Mutating a minibinder against a Streptomyces arabinose-binding domain protein

The target is an alpha-L-arabinofuranosidase B arabinose-binding domain-containing protein from Streptomyces.

Target sequence: MVEMVNLQSFNRQDMYIQSHNFEGELNPFDPNRKSRFVFQVERGNAFDGTETAPTVRFKSVRLDEGNFYLRHRNFRLYLEAWNPPAPVDGFLDDSLYFLRGGKAGNVDAGWVSLQSFNFRDRWIRHRDYHVYVESLGVNPASAKEDATFKMVPTSWFFLEP

Starting binder sequence: MEYYKNKFKEKLEKMLKSPDKELIKENPEELEFFKKKHPGLSEKEAIKKFLKQFRKQLKLELKDVEEE

Computed backbone of the complex, before any changes:
Amino acid sequence: MVEMVNLQSFNRQDMYIQSHNFEGELNPFDPNRKSRFVFQVERGNAFDGTETAPTVRFKSVRLDEGNFYLRHRNFRLYLEAWNPPAPVDGFLDDSLYFLRGGKAGNVDAGWVSLQSFNFRDRWIRHRDYHVYVESLGVNPASAKEDATFKMVPTSWFFLEP
Amino acid sequence: MEYYKNKFKEKLEKMLKSPDKELIKENPEELEFFKKKHPGLSEKEAIKKFLKQFRKQLKLELKDVEEE
């Protein structure tokens, strides 16, 4: 069974993470470009320094032979190809995120935050409609909300949720 | 990059040309998701509406790949 999600913003609930020109962006859902908003969730576990904790990677449903994943590069979120067996400049760590309870919202309602595996003080967050991997000290007034998302179940990139 | 775009376009074009039975056999999880979202439909009605929506979405995705 393949798990597919949209990534809904906590503080902009009409908006979702999409890949646009291979960059992570936050935009209103566009039914004419649906697959840009759909990610396959690959779940795992990793040691966080104290315990084994759940992790995720987000694989694009588009350009599927290239194995494109959301990864950070220079602390921005990009969609980039993973071409095994040769890892590309830390790709495996850059694409790996701890799945944590949301920095904002109610976790029982499904709000989560995504902590960088290799930069433990940094979180996937939106800012100015771009998606970054930043510490919560950057623009701190909204940082917790900006770093909070919901993984909303959806179908393959061809059908609406 | 052009390689992966072309491969994906080929996949979408092949699916768009596929007969109904082939689309159903190749996309069982998509059909099951559709049925869960429309629980009041009979099996035949669900399949018919699924195929119509799926082909519409394939056309949209093909256009989107061309624009990216």

Plausible as they may seem, all the structures and binding effects here are computed predictions, not measurements.

Design 1. The starting binder is our first reference, and the mutation is Glu29→Asp, in its third helix, where the glutamate rests against target Met1. Computed for this mutation: essentially unaltered binding. Aspartate still reaches Met1 with the same charge, so the shorter side chain seems to matter little. The reference stays.

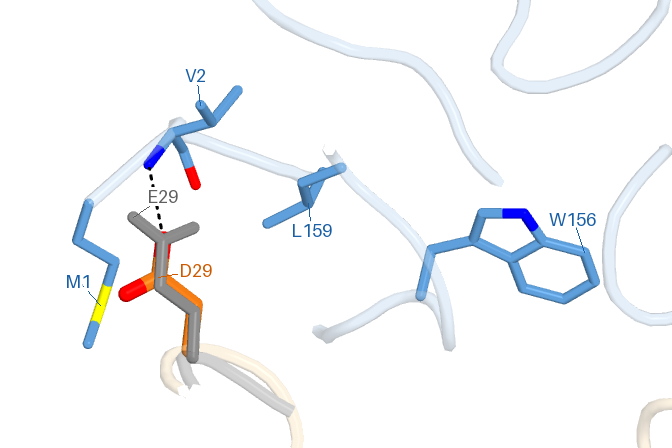
Glu29→Asp near target Met1, Val2, Trp156 and Leu159, with the old side chain gray, the new one orange and target residues blue. In every panel, a dashed line is a polar contact in that particular model; the discussion ignores those that don't recur across predictions.

Design 2. Phe8→Tyr comes with His38→Asn. Phe8, in the first helix, lies against target Arg62 and Leu63, while His38, in a loop, has no lasting target contact. The variant shows better predicted binding and becomes the reference. Tyr8 keeps the old contacts and also touches and hydrogen-bonds to target Trp156, which binder Leu12 now meets too. Asn38 reaches target Pro161, although binder Glu61 loosens its hold on target Ser35. Adding a hydroxyl while keeping the ring plausibly helps, but either mutation could be responsible.

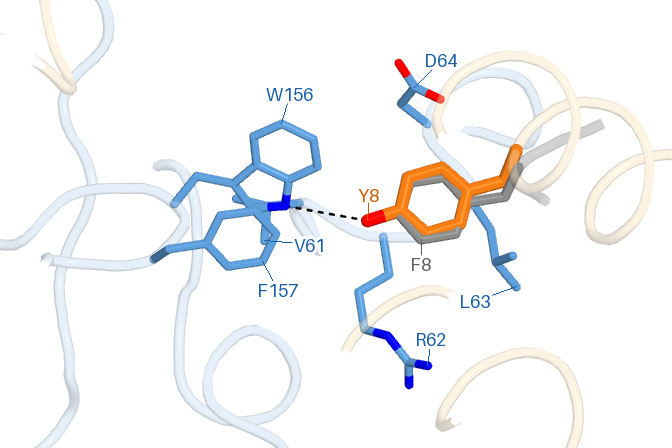
Phe8→Tyr among target Arg62, Leu63, Trp156 and their neighbours.

Design 3. Tyr8→Met is paired with Gln57→Met. Tyr8 bridges target Arg62, Leu63 and Trp156, and Gln57, in the fourth helix, touches target Lys34, Phe157 and Leu159. Against the reference, predicted binding is far weaker, and both are dropped. The binder cannot be placed reliably, so there are no new contacts to read. Losing the tyrosine's ring and hydroxyl is one possible cause.

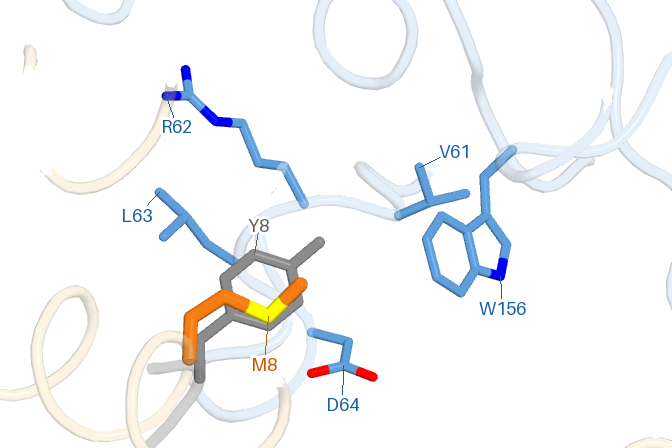
Tyr8→Met beside target Arg62, Leu63 and Trp156.

Design 4. Tyr4→Leu replaces a first-helix ring that sits against target Glu65, Gly66 and Phe68. Computed binding is about the same, and the reference stays. Leucine covers the same residues, suggesting that nonpolar bulk is enough here, with or without a ring.

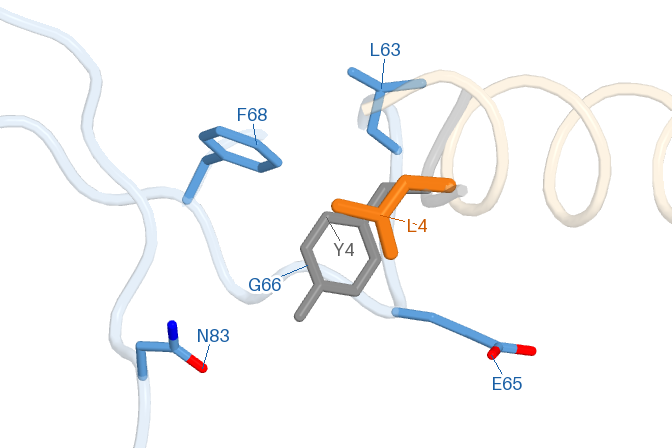
Tyr4→Leu near target Glu65, Gly66 and Phe68.

Design 5. Pro19→Lys changes a binder loop residue that makes no persistent contact with the target. This variant is predicted to bind better and becomes the reference. The lysine does not engage the target either, so contacts do not explain the gain. A change in loop flexibility or overall charge is only a guess.

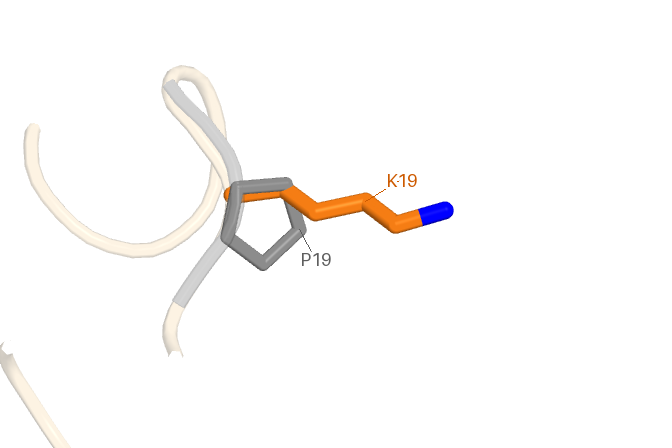
Pro19→Lys, with no target residue close enough to be drawn.

Design 6. The mutations are Lys11→Arg, Glu29→Gln and Asp64→Gly. Binder Lys11 forms a salt bridge with target Asp64, and Glu29 touches target Met1 and Val2, bonding to the latter's backbone. The binder's own Asp64 pairs with target Arg33, Arg36 and Arg62. Compared with the reference, predicted binding is roughly equivalent, and nothing is kept. Arg11 and Gln29 preserve the old interactions, but Gly64 gives up the salt bridges, and Tyr8 loses its hydrogen bond to target Trp156. New contacts may compensate: binder Glu68 pairs with target Arg36, and Glu61 leans on target Arg62.

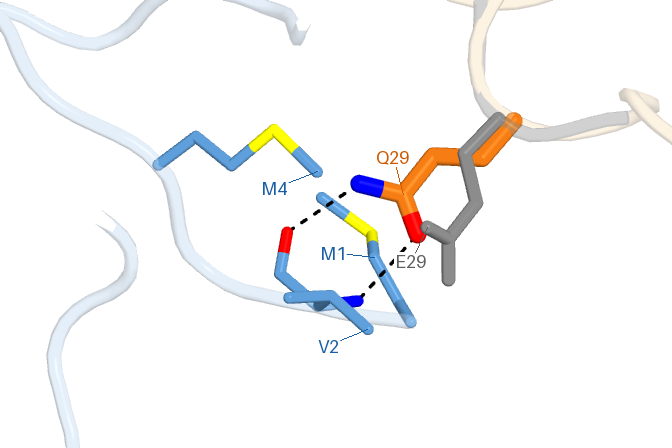
Glu29→Gln beside target Met1, Val2 and Met4.

Design 7. Phe33→Val accompanies Leu58→Tyr. Phe33, in the third helix, lies across target Pro153, Thr154, Ser155 and Phe158, and Leu58, in the fourth, touches target Phe157. Computed for the pair: weaker binding, so neither is kept. Both new side chains lose touch with the target, and binder Tyr8 and Leu12 let go of target Trp156. Valine is probably too short to replace the ring, though the bulkier Tyr58 may also fit badly.

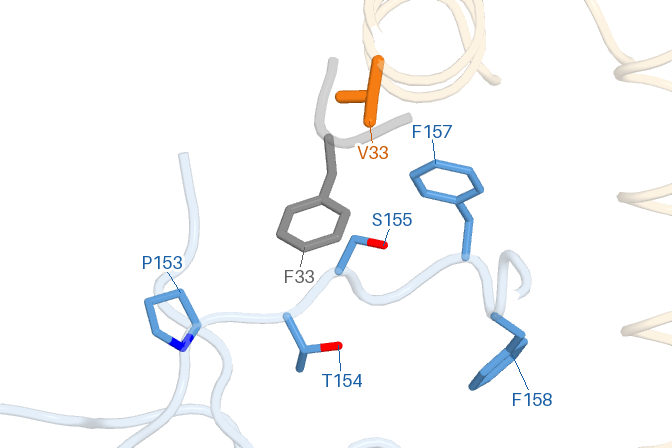
Phe33→Val facing target Pro153, Thr154, Ser155 and Phe158.

Design 8. Glu29→His replaces the glutamate that contacts target Met1 and Val2. The variant shows practically unchanged predicted binding, and the reference stays. Histidine touches target Val2, Met4 and Ser155, and hydrogen-bonds to the backbone of Thr154 instead of Val2. It appears to trade one set of contacts for another of similar worth.

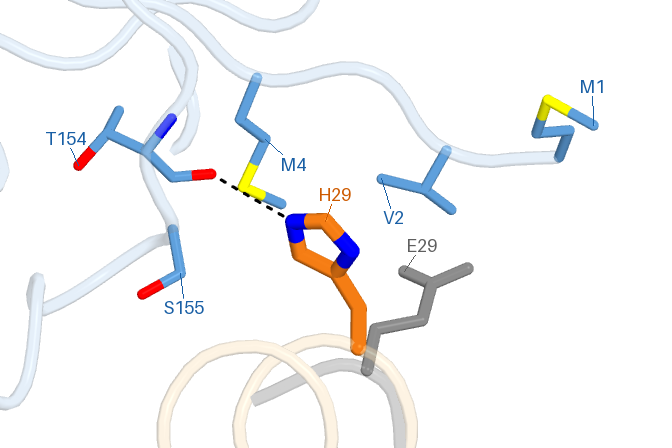
Glu29→His among target Val2, Met4, Thr154 and Ser155.

Design 9. Phe34→Ile is combined with Gln53→Tyr. Both original residues touch target Leu159, and Gln53 also hydrogen-bonds to the backbone of target Glu160. Relative to the reference, the prediction is weaker binding, and the pair is discarded. Ile34 makes no lasting contact, while Tyr53 bonds to target Lys34 instead. Binder Phe50 also leaves Leu159, and Asn38 leaves Pro161. The likely cost is a looser grip on the target's C-terminal tail.

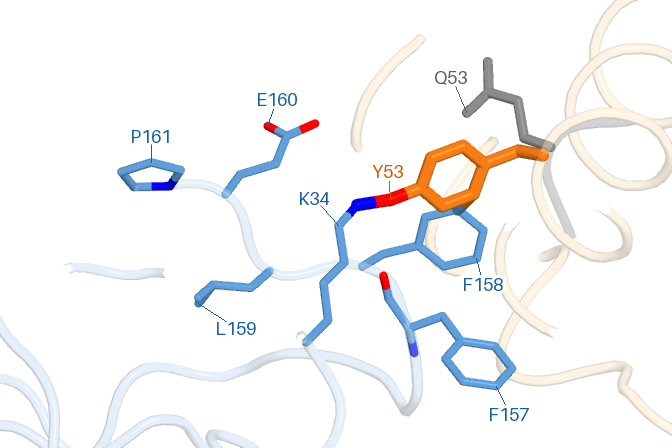
Gln53→Tyr near target Lys34, Leu159 and Glu160.

Design 10. Phe54→Arg, Leu58→Phe and Glu68→Ala come together. Phe54, in the fourth helix, nestles against target Trp156, Phe157 and Leu159, with Leu58 also on Phe157. The terminal Glu68 pairs with target Arg62 and bonds to the backbone of target Asn21. Computed binding is much weaker, so the reference stands. No dependable bound arrangement emerges. Putting a charge into a hydrophobic cluster makes Arg54 a natural suspect, but the other mutations may contribute.

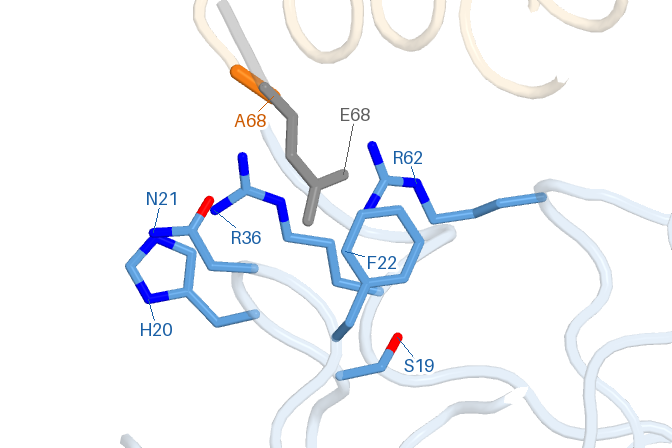
Glu68→Ala near target Asn21, Arg36 and Arg62.

Design 11. The mutations are Ile24→Val, Glu29→His and Asn38→Asp. Ile24, in the second helix, has no regular target contact, Glu29 meets target Met1 and Val2, and Asn38 touches target Pro161. The variant shows better predicted binding and becomes the reference, with all three carried forward. Val24 stays off the target, His29 contacts Met4, Ser155 and the Thr154 backbone, and Asp38 remains on Pro161. Binder Lys37 now reaches Pro161 too, and Leu58 reaches target Trp156, so the tail may be better enclosed. Because His29 alone made no clear difference in design 8, the gain presumably needs at least one of the other mutations.

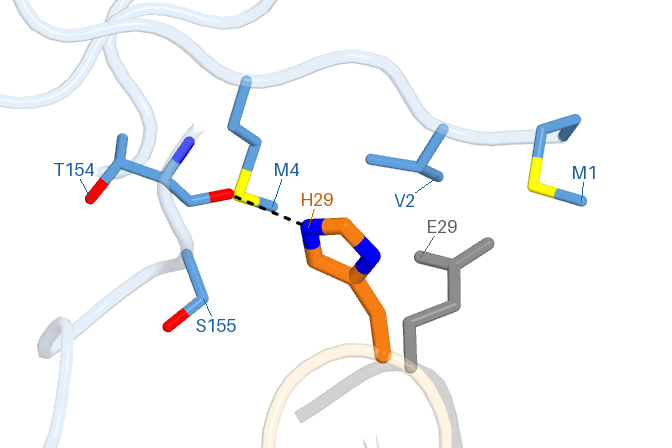
Glu29→His with target Met4, Thr154 and Ser155 nearby.

Design 12. Glu61→Asp comes with Glu68→Leu. Both glutamates form salt bridges with target Arg62, and Glu61 also hydrogen-bonds to target Ser35 and touches Phe157. Against the reference, modelled binding is far weaker, and both are dropped. Asp61 keeps Ser35 and Phe157, while Leu68 lies against Arg62 and Leu63 and makes backbone hydrogen bonds with target Asn21 and Phe22. Neither pairs its charge with Arg62, since one is apparently too short and the other is neutral. That loss may outweigh the new contacts.

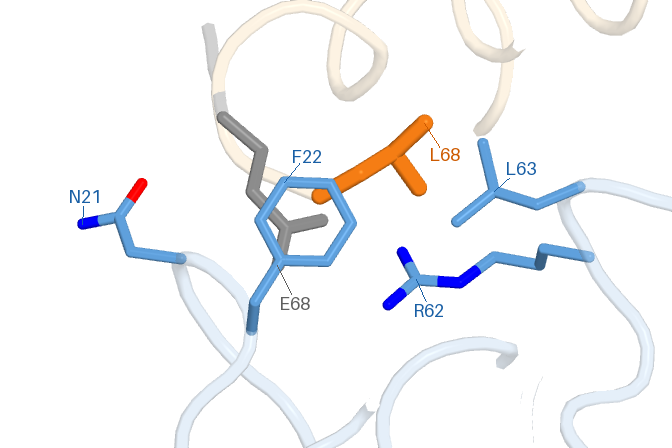
Glu68→Leu near target Asn21, Phe22, Arg62 and Leu63, with the old binder laid onto the new pose.

Design 13. Tyr8→Lys joins Phe33→Ile. Tyr8 spans target Arg62, Leu63 and Trp156, and Phe33 covers target Thr154, Ser155 and Phe158. Computed for this pair: much weaker binding, leaving the reference in place. Lys8 finds a salt bridge with target Asp64 and a hydrogen bond to the Val61 backbone, but leaves Trp156, as do binder Leu12 and Met15. Ile33 only grazes Ser155. The new polar contacts seem a poor exchange for the aromatic packing.

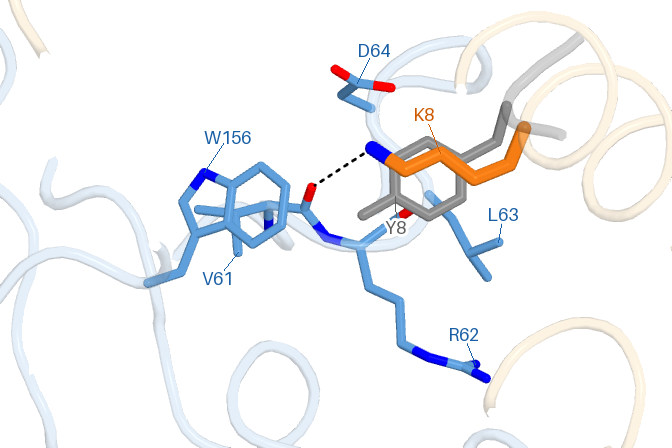
Tyr8→Lys among target Val61, Arg62, Asp64 and Trp156.

Design 14. Tyr8→Phe, a reversion, is paired with Glu30→Leu. Tyr8 hydrogen-bonds to target Trp156, while Glu30, in the third helix, bonds to target Ser155 and the backbone of Trp156 and Phe157. The variant shows far poorer predicted binding and is set aside. Phe8 touches only Arg62, and Leu30 merely rests on Trp156. Neither side chain can hydrogen-bond, which probably leaves the tail less firmly positioned.

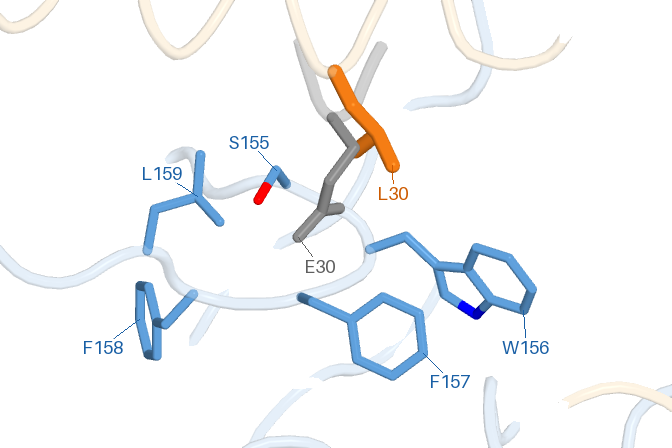
Glu30→Leu beside target Ser155, Trp156 and Phe157.

Design 15. Met15→Leu accompanies Glu30→Gly. Met15, in the first helix, touches target Trp156, and Glu30 bonds along target Ser155 to Phe157. Next to the reference, predicted binding is much weaker, and neither is kept. Gly30 hardly reaches Trp156, and binder Tyr8 and Leu12 lose it. Leu15 meets target Phe157 and Leu159 instead, with Leu12 also moving to Phe157. The tail seems to settle differently, plausibly for want of the glutamate's hydrogen bonds.

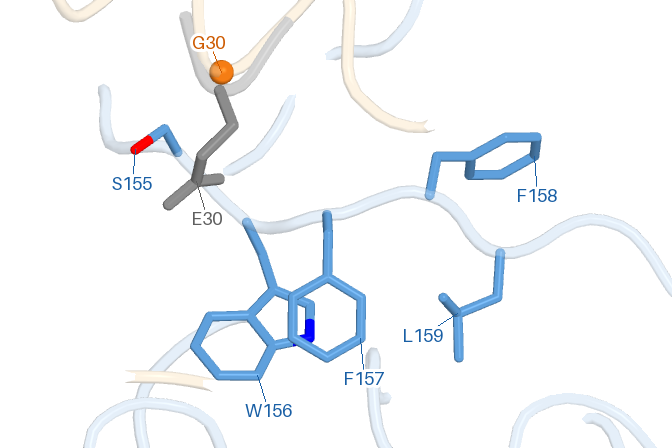
Glu30→Gly next to target Ser155, Trp156 and Phe157.

Design 16. Glu30→Gly is now combined with Lys44→Glu and Gln53→Glu. Glu30 holds target Ser155 to Phe157, Lys44 has no stable target contact, and Gln53 meets target Leu159 and the Glu160 backbone. Computed binding is far weaker, and the reference stays. The binder shifts on the target, none of the new residues holds a contact, and target Trp156 passes from binder Tyr8 and Leu12 to Gln57 and Glu61. Removing Glu30 is the common thread with designs 14 and 15, though Glu53 could also be repelled by target Glu160.

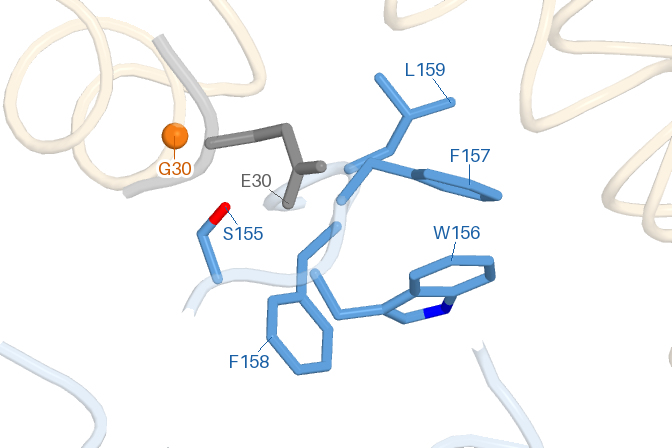
Glu30→Gly with the target stretch from Ser155 to Leu159.

Design 17. Asp38→Tyr comes with Phe54→Ile. Asp38 touches target Pro161, and Phe54 contacts target Trp156, Phe157 and Leu159. The variant is predicted to bind much more poorly, so both are dropped. Tyr38 hydrogen-bonds to target Glu160, but Ile54 retains only Phe157, and binder Phe34 slips from Leu159 and Pro161 to Phe158. Together with design 10, this suggests that position 54 needs a broad nonpolar side chain, although it is never changed alone.

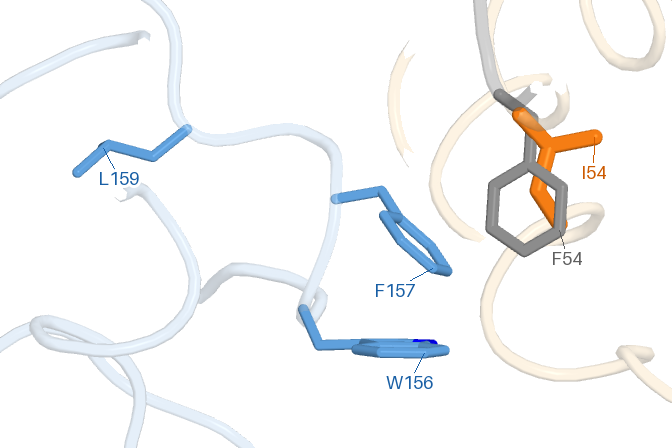
Phe54→Ile facing target Trp156, Phe157 and Leu159.

Design 18. Phe33→Leu, on its own, replaces the ring lying over target Thr154, Ser155 and Phe158. Compared with the reference, predicted binding is far weaker, and the phenylalanine stays. Leucine just brushes Ser155, and binder Tyr8 and Met15 lose target Trp156. Here the cost belongs to a single mutation. Since valine and isoleucine also lose contact at this position, the ring's reach and flat face probably matter beyond hydrophobicity alone.

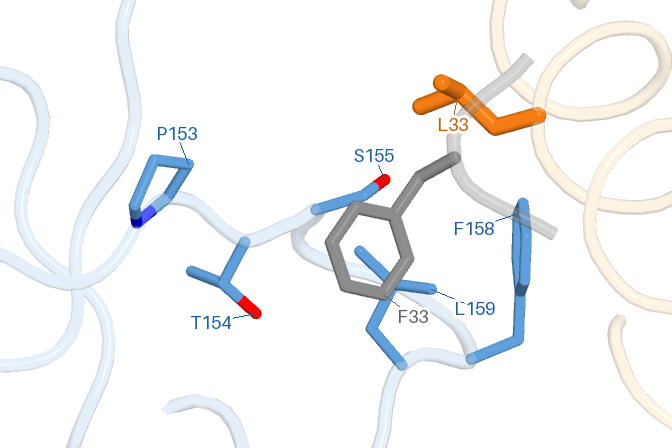
Phe33→Leu near target Thr154, Ser155 and Phe158.

Design 19. The mutations are His29→Tyr, Phe34→Asn and Asp64→Tyr. His29 contacts target Met4, Thr154 and Ser155, Phe34 lies along target Leu159 to Pro161, and binder Asp64 pairs with target Arg33, Arg36 and Arg62. Computed for the trio: much weaker binding, and none is kept. Tyr29 preserves the histidine's contacts, while Tyr64 touches target Asn32 and Arg33 without salt bridges. Asn34 holds only Leu159, bonding to its backbone, as binder Lys37 and Asp38 lose Pro161 and Phe54 loses Leu159. Design 6 tolerated losing Asp64, so removing the Phe34 ring is the likelier cause, though the bulk of Tyr64 may also count.

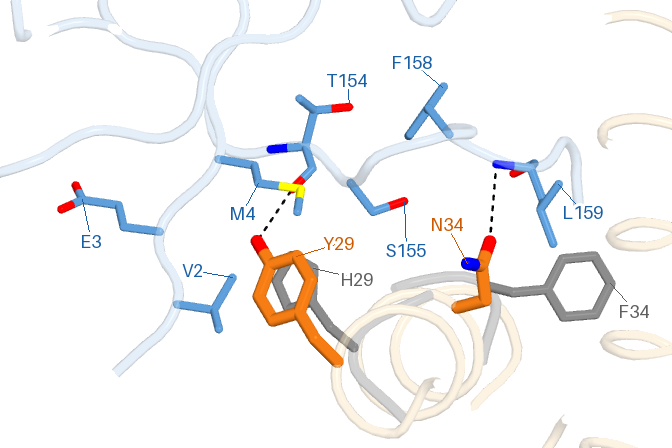
His29→Tyr and Phe34→Asn near target Met4, Thr154, Ser155 and Leu159.

The best overall is design 11, which carries Phe8→Tyr, Pro19→Lys, Ile24→Val, Glu29→His and His38→Asp, the last by way of asparagine. Its interface is modelled with confidence, and it is predicted to bind far better than the starting binder.

Final binder sequence: MEYYKNKYKEKLEKMLKSKDKELVKENPHELEFFKKKDPGLSEKEAIKKFLKQFRKQLKLELKDVEEE

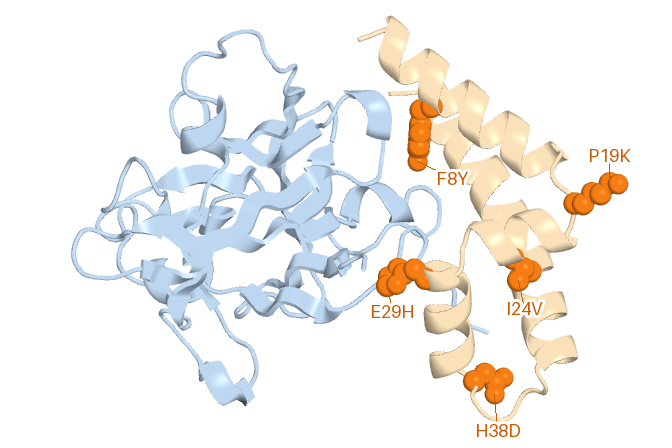
The whole final complex, with the target pale blue, the binder pale orange and side chains that differ from the start as orange spheres.

Above all, the predictions favor a binder that encloses the target's tail from Thr154 to Pro161, especially Trp156, Phe157 and Leu159. They favor phenylalanine at binder position 33, where the evidence is most direct, and at 34 and 54. Tyr8 links target Arg62 and Leu63 to Trp156, with Leu12, Met15 and Leu58 adding nonpolar cover around the tryptophan. Glu30 and Gln53 supply hydrogen bonds to the tail's backbone, and a small polar residue at 38 suits Pro161.

Beyond the tail, the predictions favor glutamates at binder positions 61 and 68 facing target Arg62, while Asp64 appears less essential. Position 4 accepts tyrosine or leucine, and 29 accepts several polar side chains. Lys19 is favored for reasons the contacts do not reveal. The changes to avoid, mostly inferred from combined mutations, are replacing the tail-facing rings with aliphatic, polar or charged side chains, removing the hydrogen bonds of Glu30, and leaving target Arg62 without its glutamate partners.